Designing a minibinder against an Mrr-like N-terminal domain

The site posed a problem of mixed chemistry: nonpolar and aromatic side chains lay among charged groups and exposed backbone, so a binder had to cover the greasy surface without leaving polar atoms stranded. The target was the restriction system protein Mrr-like N-terminal domain-containing protein from an Acidobacteriota bacterium, and the binder was a 63-residue miniprotein. All structures and binding outcomes described here were computed, and none was measured.

Target sequence: MRTRVPVSRDDWTLVSIASSRRGLSPAQLQKSLYLLGQAFPTELGPDFYKFRSINAGHFSQQIYTDAEALAKQGLVLIEVSEKDGWQHYSATTAGIIKARVLETRLSSLVLQRLRRVVDWARNRSIDQLGRGHLDSPGSLGWPPPDSRPVRQR

Starting binder sequence: MSRPSVTIRVRGVDYEVTPLDGGLPSASHVDLDALEDLTFAEVMSLRNRAYKKLRRQAREAAR

Modelled complex:
């Protein structure tokens, strides 16, 4: 198909959460969606998240709202981990089923990048996410364009 | 219509966080310009602390 059927804004949140078998923290989700948008500034649809830039980083409050809406639909589980006291998102069985269908509507290039940024983010602590991967001037770090997906993850 | 809010103190400054929806709490409405002096970890901690307080309040209000 020459043009893909666009997915909705909250579909990106669901697919991102479902791409990690262990789920994602809010910080990991924020960074994953930010980096995806940076990689594809015009290909994720007009409804994709817009990020507010402050000194501490880039944030979209709509991501939190969408995660809660997905939880109300039974697609995401929002918990507070007893181990570390942090909020955590994971996909339910219904969420995984929907995410797999949504993935068939994404180009392979976008889906591959989404999986790479999620894998990169899920392996980082909150302090590492704050410093960025590359430490380049004027931006938060993100995987280089030629970075490979982690083969063992 | 009135929604309970919570206050989170970070380094002596109080931040008010109000849920955006009437359902599950979210740490959605914080003036991001007010967070300019905080680090990434502090912003995320503030939101996490607010979420936990709002969720506790919502459970108690639901009886």
């Amino acid at each position: 198909m020459r043009t893909r059927v666009p997915v909705s804004r909250d579909d990106w949140t669901l697919v991102s959460i479902a791409s990690s078998r262990r789920g994602l923290s809010p910080a990991q989700l924020q960074k994953s969606l930010y980096l995806l948008g940076q990689a594809f500034p015009t290909e994720l649809g007009p409804d994709f998240y817009k990020f507010r830039s402050i000194n501490a980083g880039h944030f979209s409050q709509q991501i939190y709202t969408d995660a809660e809406a997905l939880a109300k639909q039974g697609l995401v589980l929002i918990e507070v981990s007893e181990k570390d006291g942090w909020q955590h998102y994971s996909a339910t069985t219904a969420g995984i089923i929907k995410a797999r269908v949504l993935e068939t509507r994404l180009s392979s290039l976008v889906l591959q990048r989404l999986r790479r940024v999620v894998d990169w983010a899920r392996n980082r602590s909150i302090d590492q996410l704050g410093r960025g991967h590359l430490d380049s001037p004027g931006s938060l770090g993100w995987p280089p364009p030629d970075s490979r997906p982690v083969r063992q993850r | 219509m009135s929604r309970p809010s919570v206050t989170i103190r970070v380094r002596g400054v109080d931040y008010e966080v109000t849920p955006l929806d009437g359902g599950l709490p979210s740490a959605s409405h914080v003036d991001l310009d007010a967070l300019e002096d905080l680090t990434f970890a502090e912003v995320m901690s503030l939101r996490n602390r607010a979420y936990k307080k709002l969720r506790r309040q919502a459970r108690e209000a639901a009886r």

In the starting model, the binder's helix ran from Phe40, among target residues including Phe59 and Ile126, to Tyr51 and Lys52, beside target Val80. The long loop preceding the helix passed target Arg52, Gln61 and Glu68. Each round applied replacements to the parent, the best design up to that point, and was judged against it.

Round 1 made p.Tyr51Phe, and predicted affinity was lower. Binder Tyr51 had rested against target Val80 and Gln87. Phenylalanine, the same ring without the hydroxyl, kept those contacts and also reached target Ile78. The contacts did not explain the decrease, though the more polar ring may have better suited a position next to a glutamine.

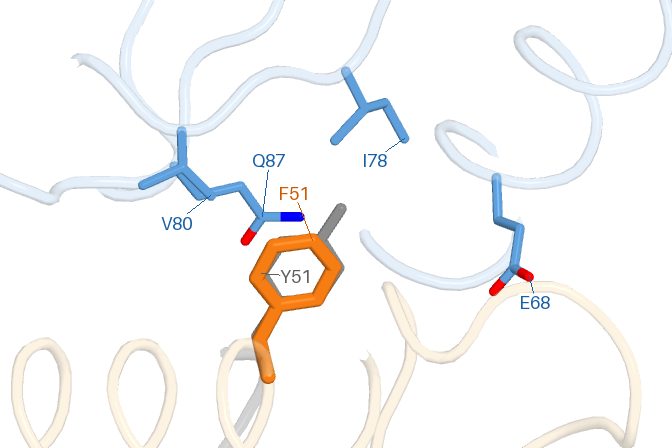
The p.Tyr51Phe site with target Glu68, Ile78, Val80 and Gln87, showing the old side chain in gray, the new one in orange and target residues in blue. Each close-up shows one of several predicted models, with close polar atoms joined by dashes; the discussion ignores those that don't recur across predictions.

Round 2 combined p.Ser2Pro, p.His29Arg and p.Tyr51Phe, and predicted binding was reduced. Binder position 2 had no lasting target contact, position 29 only grazed target Gln61 with either side chain, and Phe51 packed as in round 1. The binder's loop gained a salt bridge to target Arg52 and backbone hydrogen bonds to target Asn55, but lost its bond to Gln61. Binder Phe40 also left target Phe59, and binder Met44 left target Pro26. Phe51 was a plausible contributor, given its result alone.

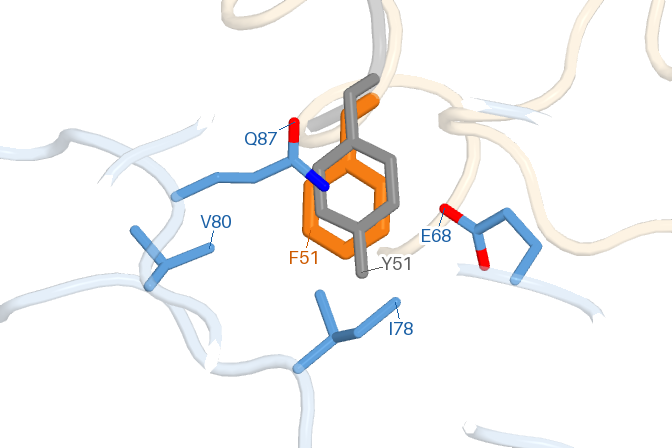
The p.Tyr51Phe site in round 2, with target Glu68, Ile78, Val80 and Gln87.

Round 3 introduced p.Asp21Ser, p.Pro25His and p.Glu36Tyr, which together were expected to hurt affinity badly. In the parent, binder Asp21 sat near the like charge of target Glu68, which binder Pro25 brushed. Binder Glu36 lay against target Ile54 and hydrogen-bonded to the backbone of target Asn55. The variant could not be placed reliably on the target. Losing proline's rigidity or glutamate's bond may have outweighed any relief of repulsion, but the effects could not be separated.

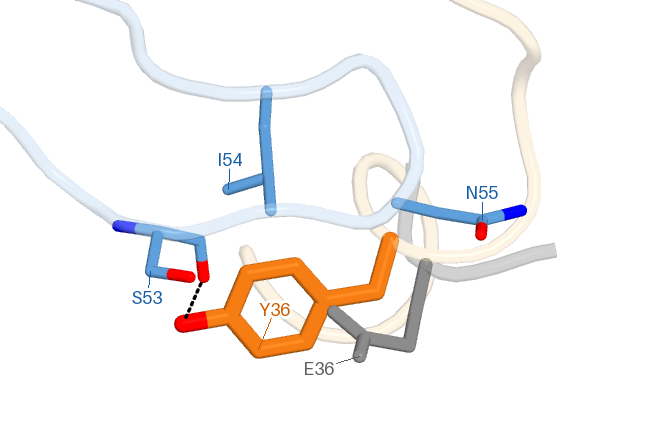
The p.Glu36Tyr site with target Ser53, Ile54 and Asn55.

In round 4, p.Phe40Tyr sharply decreased predicted affinity. Binder Phe40, near the start of the helix, had been surrounded by target Ala27, Lys31, Phe59, Ile126, Leu129 and Gly130. With tyrosine there was no dependable model of the complex. This largely nonpolar pocket probably offered the added hydroxyl too little room or no bonding partner.

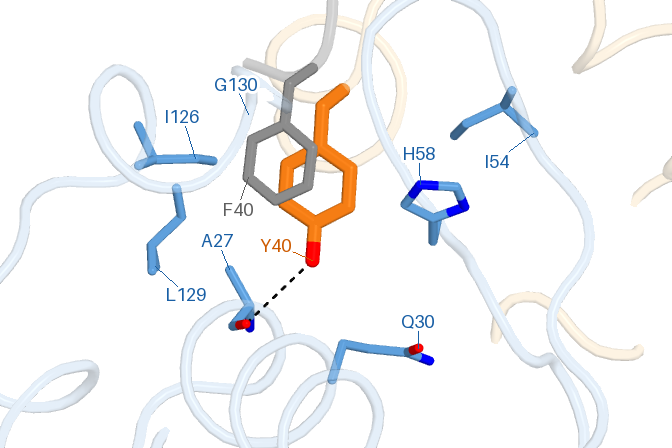
The p.Phe40Tyr site with target residues including Ala27, Ile126, Leu129 and Gly130.

Round 5 brought together p.Pro19Val, p.Leu24Gly and p.His29Arg, and predicted affinity was higher. Binder position 19 stayed off the target, and position 29 still only skimmed target Gln61. Binder Leu24 had made glancing contact with target Glu68 and Lys72, whereas Gly24 hydrogen-bonded to Glu68 through its backbone, and the backbone of binder Gly22 now bonded to Lys72. Binder Glu36 gained a salt bridge to target Arg52 and binder Arg47 met target Phe59, while Phe40 and Met44 lost the same contacts as in round 2. Glycine's flexibility may have let the loop settle closer, although no replacement was tested alone. All three were carried forward.

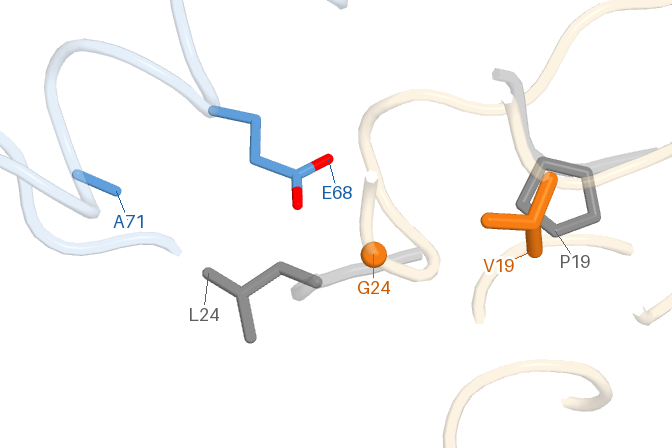
The p.Leu24Gly and p.Pro19Val sites with target Glu68 and Ala71.

Round 6 tried p.Lys52Arg, which was expected to reduce affinity. Lys52 on the binder's helix had lain along target Val80 and hydrogen-bonded to the backbone of target Gly85. Arginine kept the packing and the positive charge but lost the bond, suggesting that the reach and shape of lysine's tip mattered.

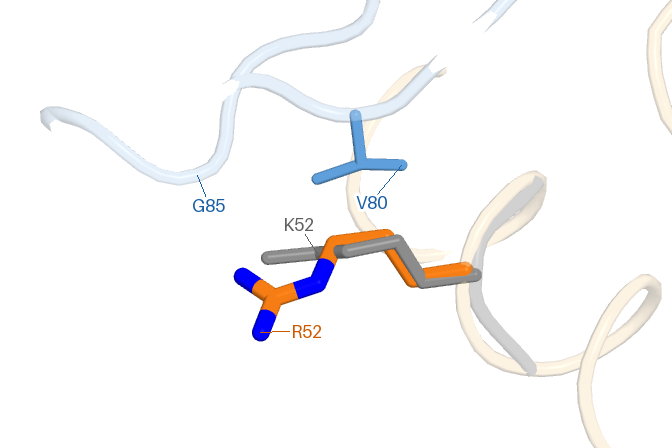
The p.Lys52Arg site with target Val80 and Gly85.

With p.Lys52Gly in round 7, predicted affinity was far lower, and the binding position became uncertain. Glycine had no side chain to cover target Val80 or reach target Gly85, and it tends to destabilize helices. Either could explain why it fared worse than arginine.

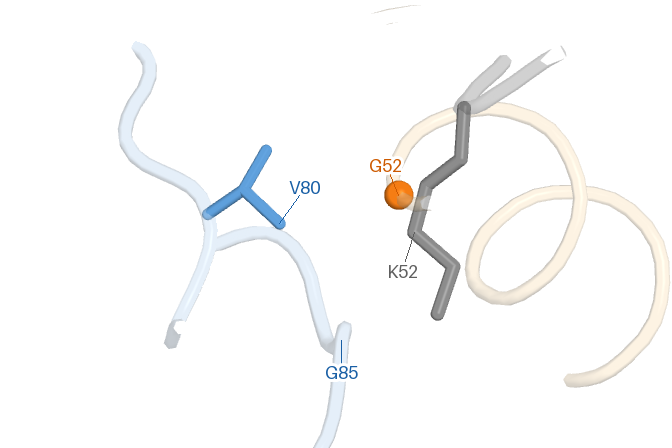
The p.Lys52Gly site with target Val80 and Gly85.

Round 8 made p.Leu20Tyr, and predicted binding was greatly reduced. Leu20 in the binder's loop had only brushed target Thr65, yet the variant had no reliable docked structure. So faint a contact could not account for this, and the larger ring may instead have disturbed the loop.

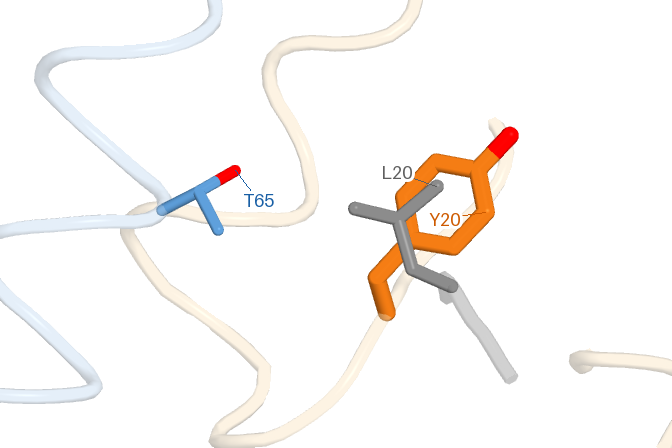
The p.Leu20Tyr variant overlaid on the parent's pose, with target Thr65.

Round 9 combined p.Ala41Val, p.Val43Leu and p.Asn48His in the helix, and predicted affinity decreased steeply. Binder Ala41 had fitted against target Ile126, and binder Val43 against target Ile54 and Phe59. Binder Asn48 had leaned on target Trp86 while its amide bonded to the backbone of target Gly85 and Gln87. No trustworthy complex emerged. Every replacement added bulk, so crowding was plausible, as was loss of the amide's bonds, but no single position could be blamed.

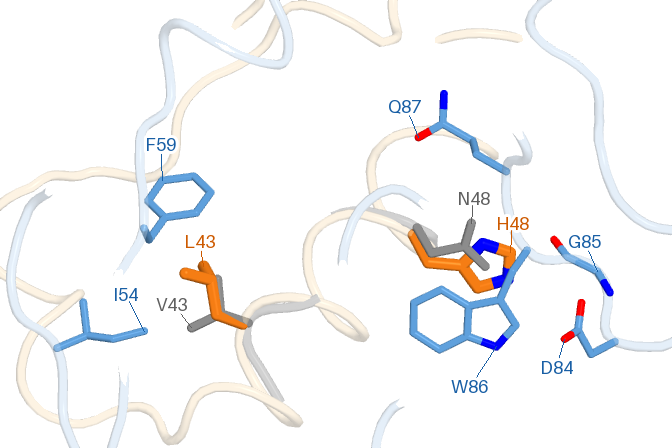
The p.Asn48His and p.Val43Leu sites with target residues including Ile54, Phe59, Gly85, Trp86 and Gln87.

In round 10, p.Arg9Thr increased predicted affinity. This position lay in a strand of the binder and made no persistent target contact with either residue, so the interface offered no explanation. Threonine is well suited to strands and may have steadied the fold. Thr9 became part of the parent.

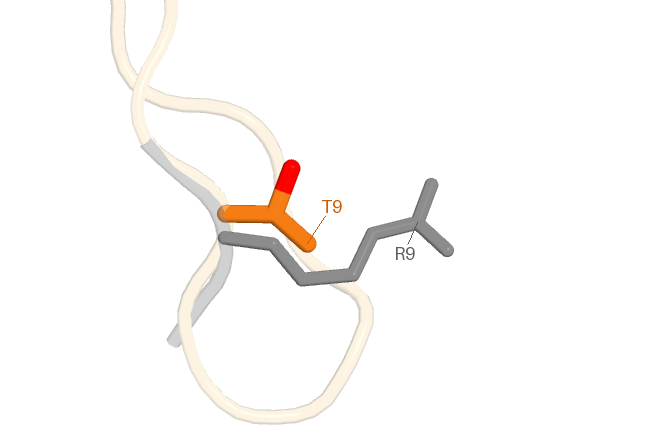
The p.Arg9Thr site, with no target residue near enough to be drawn.

Round 11 tested p.Leu38Ala, which was expected to hurt binding severely. Binder Leu38, just before the helix, had made only marginal contact with target Asn55 and Ala56, but the variant could not be docked with confidence. The leucine may have supported the junction of loop and helix, a role its target contacts would not reveal.

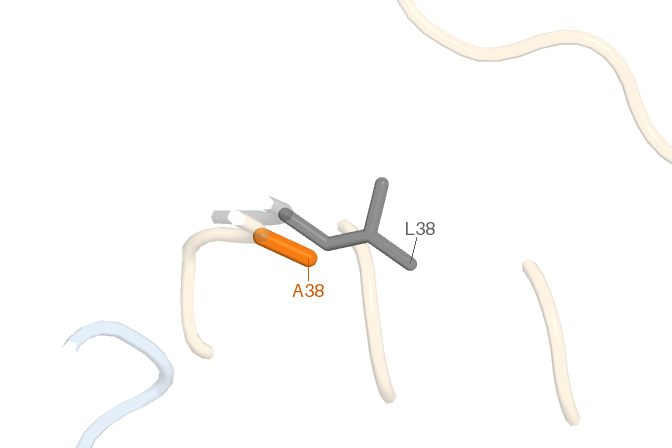
The p.Leu38Ala site, with no target residue within drawing range.

For p.Tyr51Ile in round 12, predicted affinity was much lower. In this parent, binder Tyr51 covered target Ile78, Val80 and Gln87, while the isoleucine variant had no credible bound arrangement. Since phenylalanine had been less damaging, the position appeared to need a broad aromatic ring more than hydrophobicity alone.

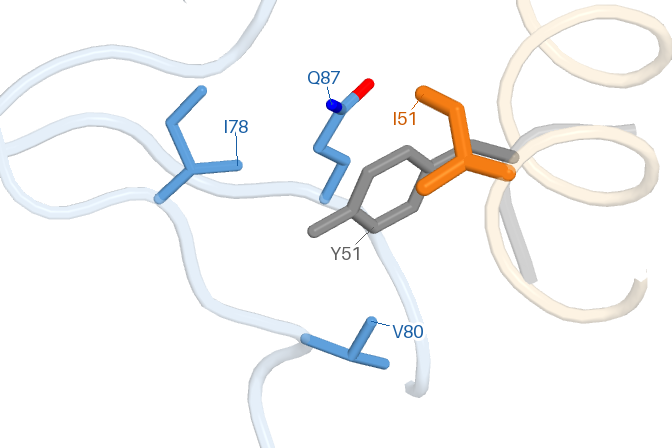
The p.Tyr51Ile variant superimposed on the parent's pose, with target Ile78, Val80 and Gln87.

Round 13 made p.Ser28Ala, and predicted binding was improved. Both residues merely grazed target Gln61, but their neighbors rearranged. Binder Ser26 traded packing on target Glu68 and a hydrogen bond to target Gln87 for a hydrogen bond to Glu68 and packing on target Ile78. The backbone of binder Ala27 gained a bond to Gln61, while binder Arg29 lost one to target Gln62. Removing the hydroxyl seemed to act indirectly, by reseating the loop. Ala28 was kept.

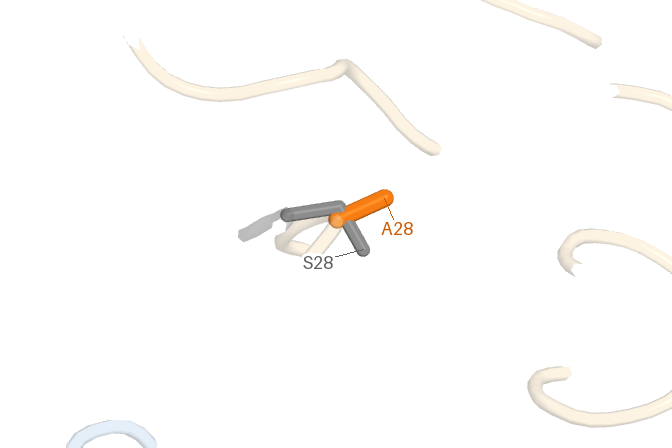
The p.Ser28Ala site, with no target residue close enough to appear.

Round 14 introduced p.Thr39Met, and predicted affinity decreased greatly. Binder Thr39 had scarcely met target Ala56, which did little to explain why the variant lacked a reliable pose. A threonine immediately before a helix often caps it by bonding to exposed backbone amides, and methionine may have removed such a cap.

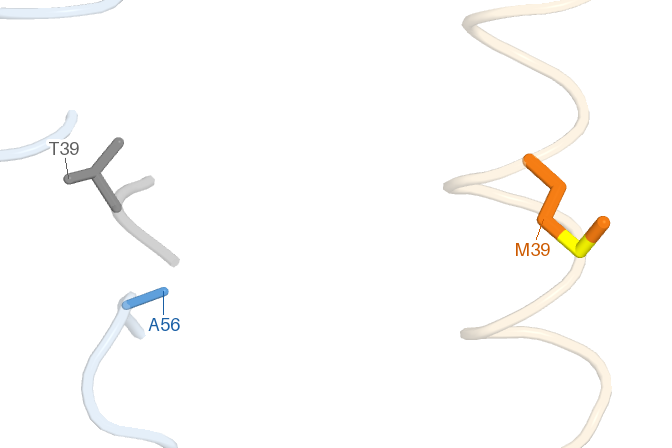
The p.Thr39Met variant laid over the parent's pose, with target Ala56.

In round 15, p.Ala27Lys was expected to reduce affinity drastically. Binder Ala27 had nestled against target Tyr64 and Glu68, with its backbone bonded to target Gln61 and Glu68. The lysine variant could not be positioned with any certainty. Although the nearby glutamate offered an opposite charge, a long side chain probably did not fit where the backbone ran so close.

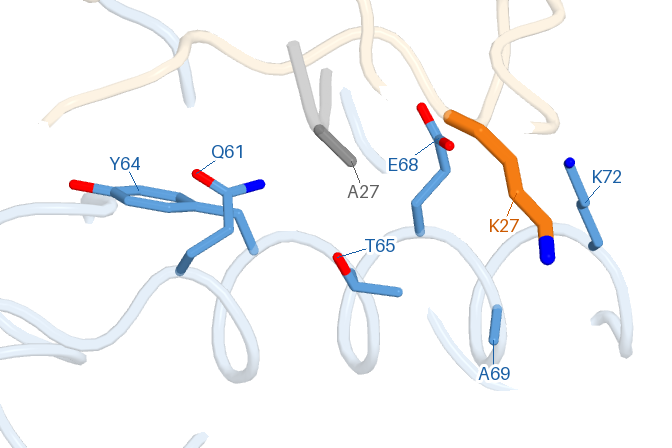
The p.Ala27Lys variant placed on the parent's pose, with target residues including Gln61, Tyr64 and Glu68.

Round 16 combined p.Leu32Glu, p.Glu36Arg and p.Tyr51Phe, and predicted binding was essentially unchanged. Binder Leu32 had packed against target Arg52, Ile54 and Phe59. Glu32 instead formed a salt bridge with Arg52, touched target Gln61 and bonded to its backbone. Binder position 36 went from brushing target Ile54 and Asn55 to a backbone-to-backbone bond with Asn55, and Phe51 kept tyrosine's contacts. Elsewhere the binder's loop gained further backbone bonds, but its Ala27 lost target Gln61 and Tyr64, and its Phe40 lost target Phe59. Gains and losses may have cancelled, and the parent was retained.

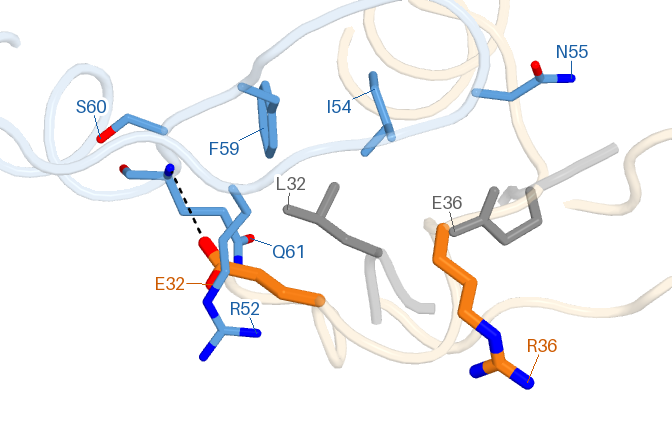
The p.Leu32Glu and p.Glu36Arg sites with target residues including Arg52, Ile54, Asn55, Phe59 and Gln61.

The best design was therefore that of round 13, carrying p.Arg9Thr, p.Pro19Val, p.Leu24Gly, p.Ser28Ala and p.His29Arg. Its predicted affinity was far higher than the starting binder's, and its interface was modelled with confidence.

Final binder sequence: MSRPSVTITVRGVDYEVTVLDGGGPSAARVDLDALEDLTFAEVMSLRNRAYKKLRRQAREAAR

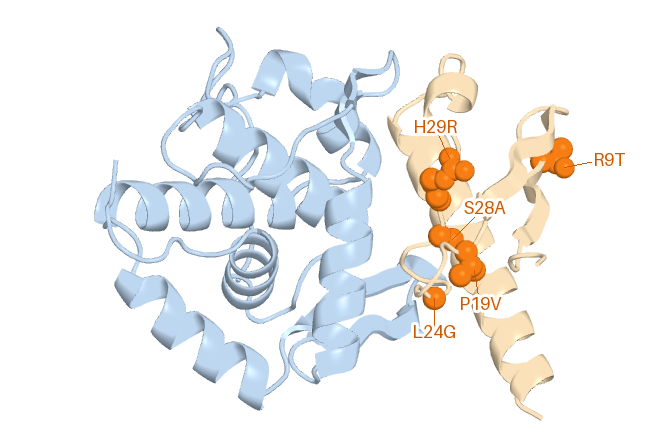
The whole final complex, with the target pale blue, the binder pale orange and the side chains that differ from the start as orange spheres.

The predictions favored keeping the binder's helical face intact. That meant an unsubstituted Phe40 ring in the pocket by target Ile126 and Leu129, Tyr51 over target Val80 and Gln87, and Lys52 reaching the backbone of target Gly85. Nonpolar Ala41, Val43 and Met44 and hydrogen-bonding Arg47 and Asn48 completed this face, though none was tested singly. In the binder's loop, the predictions favored small residues, with Gly22, Gly24, Ser26 and Ala27 presenting backbone to target Gln61, Glu68 and Lys72, Ala28 alongside, and acidic Asp33 paired with target Arg52. They argued against a hydroxyl on the ring at binder position 40, a long side chain at 27, loss of the ring at 51, and treating Leu20, Leu38 or Thr39 as free to change just because they hardly met the target.